# Tuning a minibinder against a bacterial beta helix

The binder covers the N-terminal edge of a bacterial right-handed beta helix domain-containing protein, a surface made of a long loop, a short exposed strand and neighbouring charged turns.

Target: MARAGVWYTDNITVENAVIEAPKNFRRCRGVNLQNVNFPNAAETLWSCDDVVLEHVSAKGDYFAMNSQNMELRDFQLVGNYSFDGVKNMEIHNARMLSKDAFWNSENVMVYDSFISGEYLGWNAKNLH

Starting binder: LQALDLKVDGHDAVAFVVKDVDELLSIAASYGISEVLESPVFYEEDDGDDVYIVNIPFRDADGNIRYLLFQQVRRRGGRRRRRRRRRR

Backbone model:
């Protein structure tokens, strides 16, 4: 199980990892995660740009706050307050248990997904 | 000490969370650094505690460009809360 501190780093690729450290991948541009598990995803992927997640599973609150230009495929999340303030996001084949998901978001397209939780998309713009 | 292997700009990189500068220096010494390509980039963040980020681009003994990425969280004297929860 890996502990990692990746902040202020651009053009990142991580494949086939379990990342235990919370508060990771902050202020990064160009983040590509493939087959990654975040058992402690609290406050992870904050203020990132150009984010691609494929086969990512995460457990923790405040996942991906204020990130933008995101594409997620085959995504699983258990945790509240996910994707707060995100802009320009596509999500495909996702399963999320998340109270207050997509609050304050803009331009979020959801395809072939199951999202369960209260208050989905409060103050969101173009959530489909 | 557990590390994360990743790519940065297509180059091999390793990321660590360290307790202090001594651990950072010890880890860096174990990598065959032949040349530091630019001054290490230092960031300081106020995330309820002092968070220090040190990213070191280097050339290894084989001539390959690589990165060491370090994060240190140092508890601020006099105590700050580290809660980032927002509930509306």
């Amino acid at each position: 199980m890996a502990r990692a501190g990746v902040w202020y780093t651009d053009n990142i690729t991580v494949e086939n990892a379990v990342i235990e450290a919370p508060k990771n991948f902050r202020r990064c541009r160009g983040v590509n995660l493939q087959n990654v598990n975040f058992p402690n995803a609290a406050e992870t992927l904050w203020s990132c740009d150009d984010v691609v997640l494929e086969h990512v599973s995460a457990k923790g609150d405040y996942f991906a706050m204020n990130s933008q230009n995101m594409e997620l495929r085959d995504f699983q999340l258990v945790g509240n307050y996910s994707f707060d303030g995100v802009k320009n996001m596509e999500i495909h084949n996702a399963r999320m248990l998340s109270k207050d998901a997509f609050w304050n978001s803009e331009n979020v397209m959801v395809y072939d997904s199951f999202i369960s939780g209260e208050y989905l998309g409060w103050n969101a713009k173009n959530l489909h | 000490l557990q590390a994360l292997d990743l790519k940065v700009d297509g180059h091999d990189a390793v990321a660590f969370v360290v307790k202090d500068v001594d651990e950072l220096l010890s880890i860096a010494a174990s990598y065959g650094i032949s040349e530091v390509l630019e001054s290490p980039v230092f960031y300081e963040e106020d995330d309820g505690d002092d968070v220090y980020i040190v990213n070191i681009p280097f050339r290894d003994a084989d001539g390959n460009i690589r990165y060491l990425l370090f994060q240190q969280v140092r508890r601020r004297g006099g105590r700050r809360r580290r809660r980032r929860r927002r509930r509306r």

The binder's first strand pairs with the target backbone at N11 and T13, while its later strands surround target W7 and Y8. All structures and outcomes here are computed predictions, judged at the interface, and none is measured. Each mutant is compared with the working design, meaning the best so far. Edits always refer to the binder.

## 1. L69N/Q71V

L69N/Q71V is predicted to destabilize the complex. In the binder's sixth strand, L69 rests against target V6 and T9, and Q71 against W7. Both replacements only graze the target, so looser packing is the likely cost.

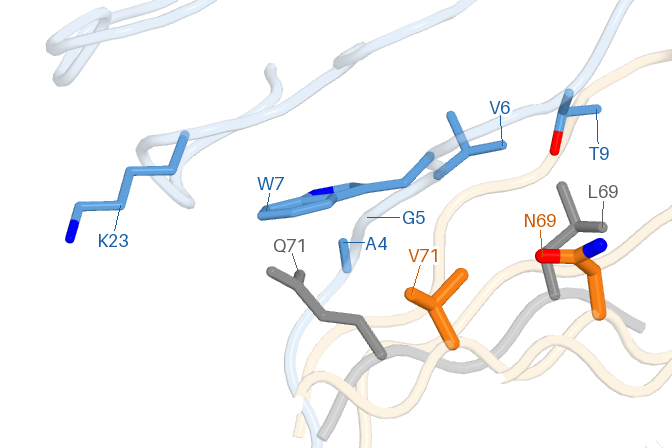
Q71V and L69N near target V6, W7 and T9, with old side chains gray, new ones orange and target residues blue. Dashes in these pictures mark polar contacts in a single prediction; some don't hold up in repeat predictions, and the text doesn't count them.

## 2. Q71S/R87V

Predicted affinity falls with Q71S/R87V. The short serine hardly reaches target W7, and V87, in the binder's tail, gives up a faint contact with target W103. Binder V73 moves against W7, apparently without compensating.

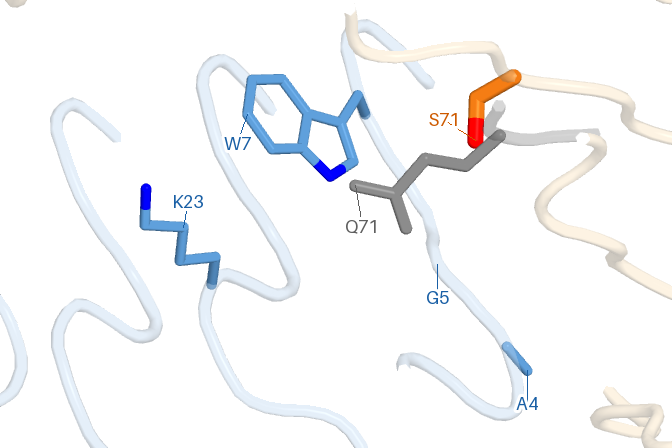
Q71S beside target G5 and W7.

## 3. A3G/I53P/R85P

A3G/I53P/R85P is predicted to destabilize the complex severely. No reliable pose emerges. Previously, A3 brushes target A2, I53 sits against W7 and Y8, and R85 hydrogen-bonds to Y81. Proline lacks a backbone NH and could disrupt the fifth strand at position 53, though any of these edits may contribute.

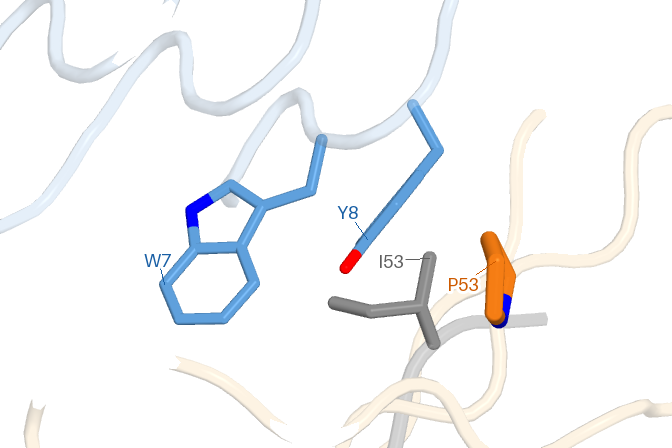
I53P by target W7 and Y8.

## 4. L4F/Q71N

L4F/Q71N leaves predicted affinity essentially unchanged. On the first strand, L4 contacts target A2 and I19, whereas phenylalanine reaches V6, V14, I19 and F25. N71 trades target W7 for a hydrogen bond to the G5 backbone, and binder L6 loses target V6. Gains and losses may cancel, and the starting binder stays the working design.

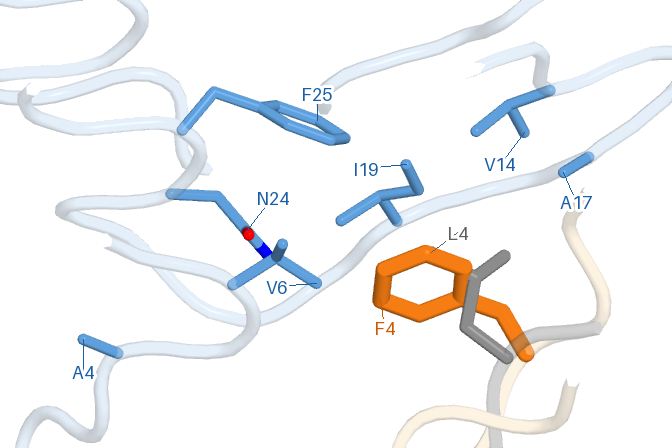
L4F among target V6, V14, I19 and F25.

## 5. L4Y/R88F

With L4Y/R88F, predicted affinity falls. Tyrosine enters much the same hydrophobic patch and hydrogen-bonds to target N24, while the terminal F88 finds target Y119. These added contacts do not explain the decline.

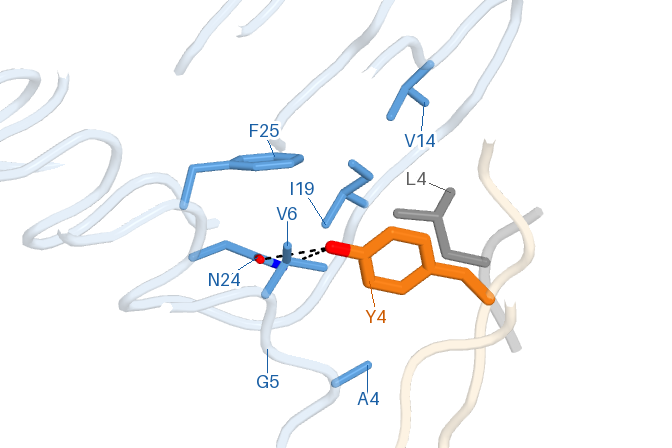
Target V6, I19, N24 and F25 around L4Y.

## 6. L69S/R85M

L69S/R85M is predicted to destabilize the complex. Serine loses the leucine's packing on target V6 and T9. Methionine cannot reproduce the arginine's hydrogen bond to target Y81 and merely skims D84 and W103. Either loss could matter.

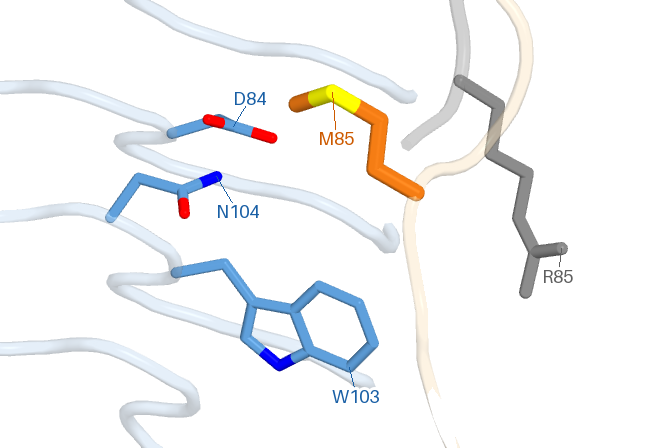
R85M near target D84 and W103, with the old binder laid onto the new pose.

## 7. Q72L/V73T

Q72L/V73T is predicted to stabilize the complex and becomes the working design. Neither sixth-strand position holds a steady target contact before or after. Instead, the fourth strand changes partners: binder F42 replaces Y43 against target Y8, and binder E44 takes over from E45, packing on W7 and hydrogen-bonding to Y8. The benefit seems indirect, perhaps through a better-seated sheet.

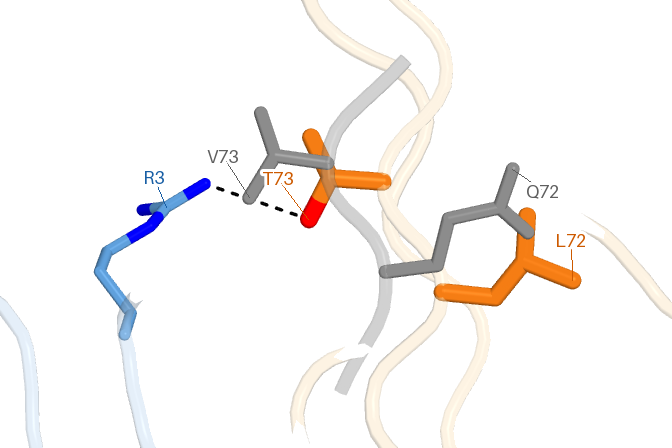
V73T and Q72L, drawn with target R3.

## 8. D9E/Q71V/R83H

Predicted affinity rises with D9E/Q71V/R83H, and all three edits carry forward. In the loop after the first strand, E9 keeps the aspartate's bonds to target N11. V71 packs against target G5 and W7, which Q71 now only brushes, while H83 gives up a salt bridge to target E43. Valine fits more closely here than in mutant 1, suggesting that its surroundings matter, but its contribution is not isolated.

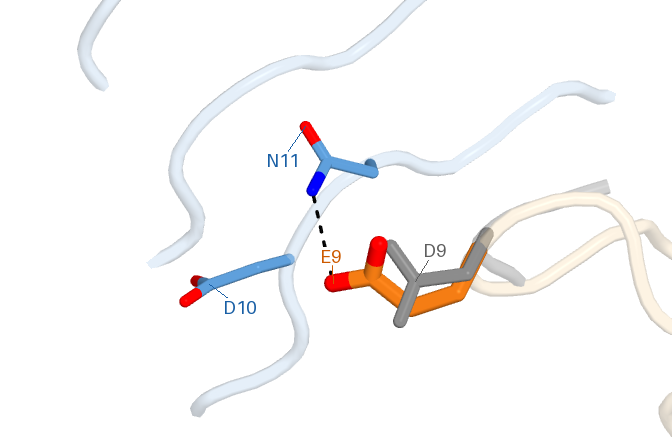
D9E next to target D10 and N11.

## 9. L6R/E9S/E44R

Predicted affinity falls sharply with L6R/E9S/E44R. The pose is too uncertain to read new contacts. Arginine at 6 would bring charge to hydrophobic target V6 and V14, and serine shortens the side chain that meets N11. Arginine at 44 would turn a salt bridge with target R27 into likely repulsion.

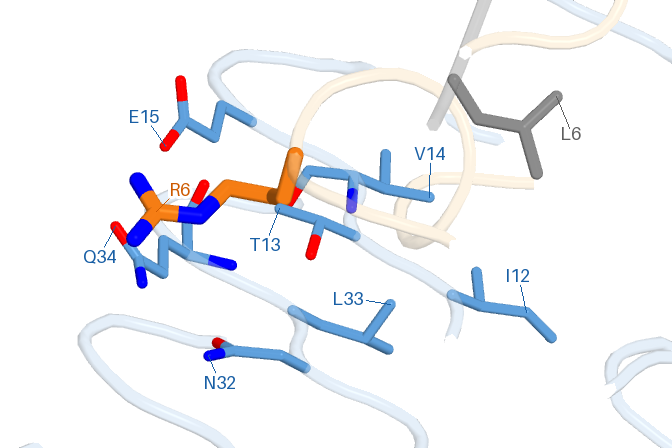
L6R near target I12, T13 and V14, with the mutant laid onto the earlier pose.

## 10. I53P/R84Y

I53P/R84Y is predicted to destabilize the complex greatly. Proline still contacts target W7 and Y8, but binder F42 loses Y8, and E44 loses both W7 packing and its hydrogen bond to Y8. In the tail, Y84 drops a marginal contact with target Y62. As in mutant 3, proline may be distorting the sheet.

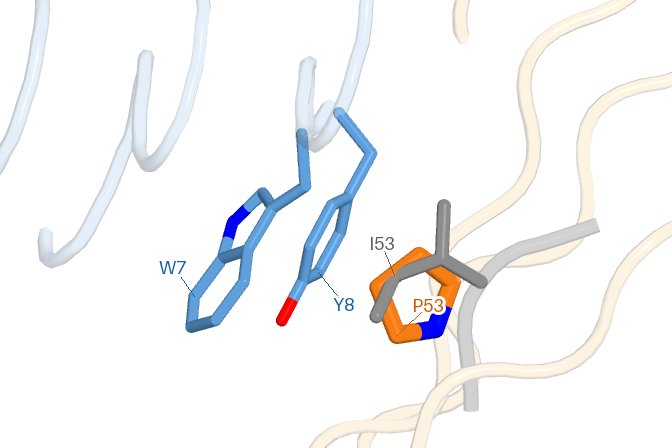
Target W7 and Y8 alongside I53P.

## 11. D5P/L6H

D5P/L6H brings a steep fall in predicted affinity, with no dependable pose. D5 has no steady target contact, but proline there could disturb the strand that pairs with the target. Histidine also puts a polar ring where leucine meets target V6 and V14.

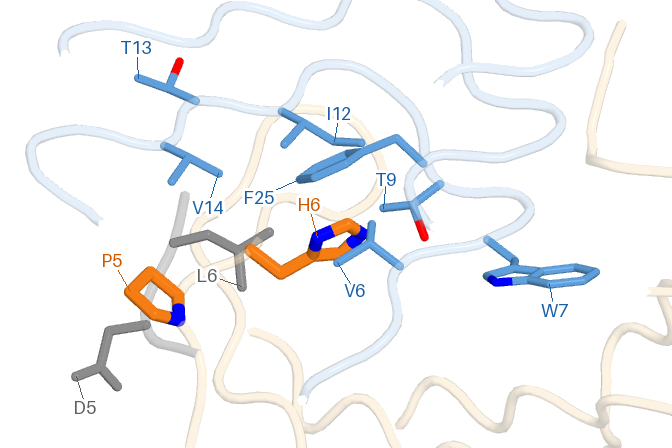
L6H and D5P near target V6 and V14, with the mutant placed on the earlier pose.

## 12. V17S/R84Y

V17S/R84Y is predicted to stabilize the complex, making it the working design. On the second strand, valine's packing against target R3 and A4 gives way to serine hydrogen bonds with the R3 and G5 backbone. Binder Q2 also gains backbone pairing with R3. Y84, like the arginine, only grazes target Y62, so a hydroxyl satisfying exposed backbone is the likelier explanation.

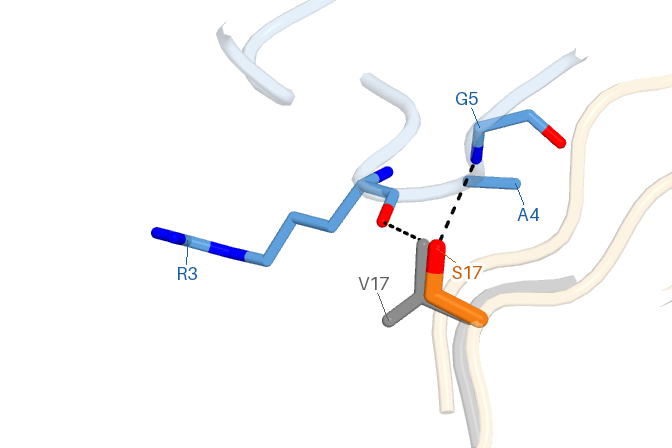
V17S against target R3, A4 and G5.

## 13. K7L/V8Y/R82H

For K7L/V8Y/R82H, predicted affinity falls a long way. L7 keeps the backbone bond to target T13 and adds packing, while tyrosine extends valine's contact with T9 to D10. H82 loses a salt bridge to target E43, along with an unfavorable approach to K23. Elsewhere, binder L6 slips from target V14 to I12 and E44 leaves W7, so the bulky ring may be displacing the interface.

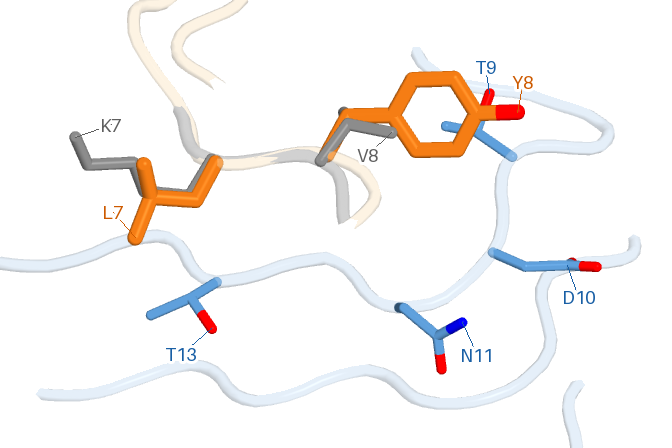
V8Y and K7L along target T9, D10 and T13.

## 14. Q2M/L69F/Y84I

Q2M/L69F/Y84I is predicted to destabilize the complex substantially. The binder shifts, and M2 lies against target E20, abandoning glutamine's contacts with A2 and R3. F69 still meets target T9, while I84 loses the light touch on Y62. Binder S17 also loses its bond to target G5, suggesting a poorer hold on the target's N-terminus.

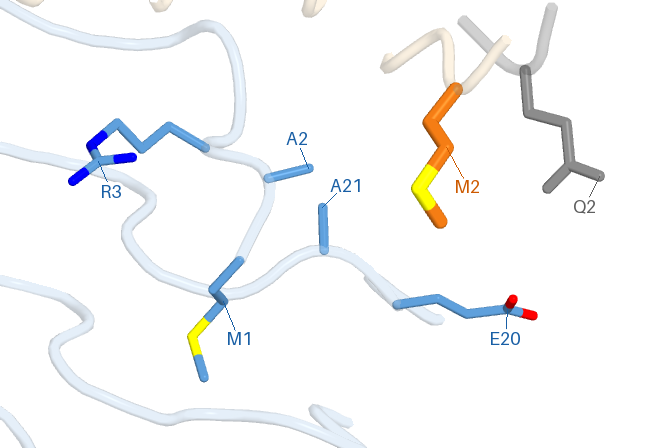
Q2M with target A2, R3 and E20.

## 15. E9N/E44D

Predicted affinity falls heavily with E9N/E44D. N9 keeps the hydrogen bonds to target N11 but loses packing there. D44 retains none of glutamate's contacts with target W7, Y8 and R27. Its charge is the same, so being one methylene shorter probably leaves it out of reach.

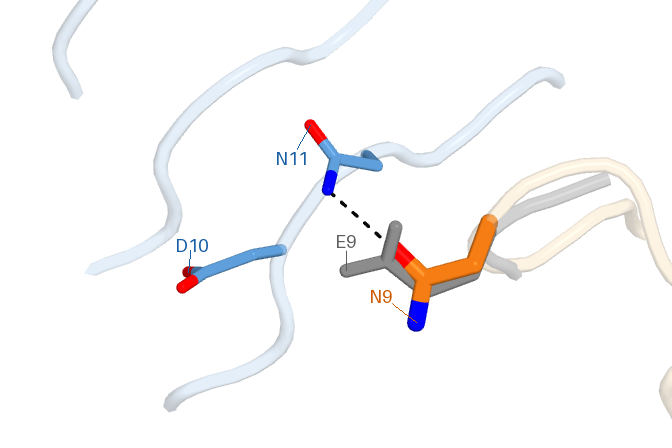
E9N facing target D10 and N11.

## 16. E9D/L69N

E9D/L69N is predicted to destabilize the complex. D9 preserves the contacts with target N11. N69 swaps packing on target T9 for a hydrogen bond, while binder N55 loses its own bond to T9. The asparagines may compete, and the result agrees with the earlier losses from polar residues at 69.

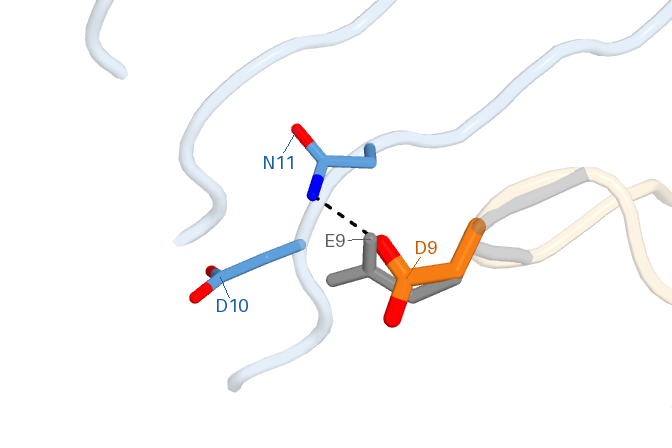
E9D beside target D10 and N11.

## 17. A3S/I53L

With A3S/I53L, predicted affinity falls. Leucine still contacts target W7 and Y8, but S3 loses alanine's faint contacts with A2 and A4. Binder Q2 and S17 also lose bonds to the target backbone at R3 and G5, so even conservative edits seem able to loosen this end.

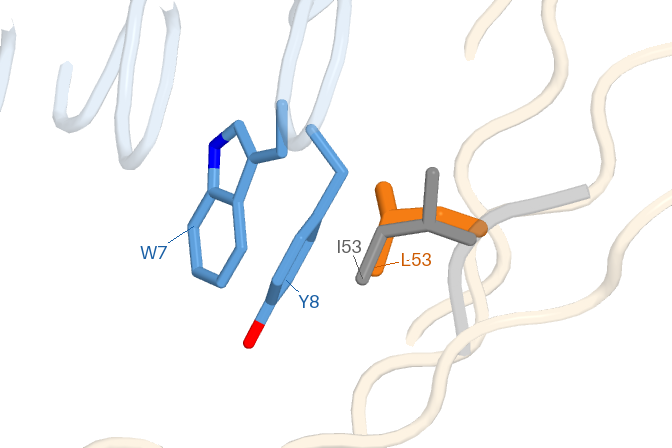
I53L against target W7 and Y8.

## What the target wants

The best design is mutant 12, carrying D9E/V17S/Q71V/Q72L/V73T/R83H/R84Y. Its predicted affinity is far above that of the start, and its interface is confidently modelled.

Final binder: LQALDLKVEGHDAVAFSVKDVDELLSIAASYGISEVLESPVFYEEDDGDDVYIVNIPFRDADGNIRYLLFVLTRRRGGRRRRHYRRRR

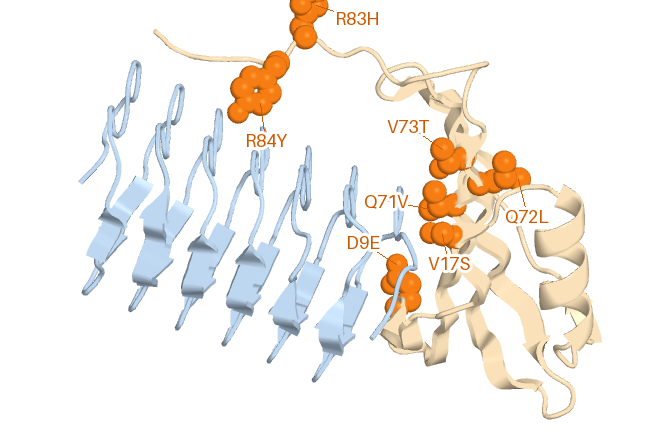
The final complex, with the target pale blue, the binder pale orange and side chains changed from the start as orange spheres.

The predictions favor a hydrophobic cradle for target W7 and Y8, supplied by binder F42, V51, I53 and V71. Beside it, position 44 appears to need glutamate's charge and length to reach target Y8 and R27, while binder D46 pairs with K23 and R26.

Along the target's edge, they favor backbone pairing through binder Q2, K7 and E9, with leucines at 4 and 6 covering the patch around target V14. Compact V8 and nonpolar L69 suit target T9, and a small hydrogen-bonding side chain at 17 suits the R3 and G5 backbone.

They disfavor strand prolines at 5 and 53, polar residues at 6 and 69, a large ring at 8, and a shortened or positive side chain at 44. Every mutant combines edits, so these single-position preferences remain inferences.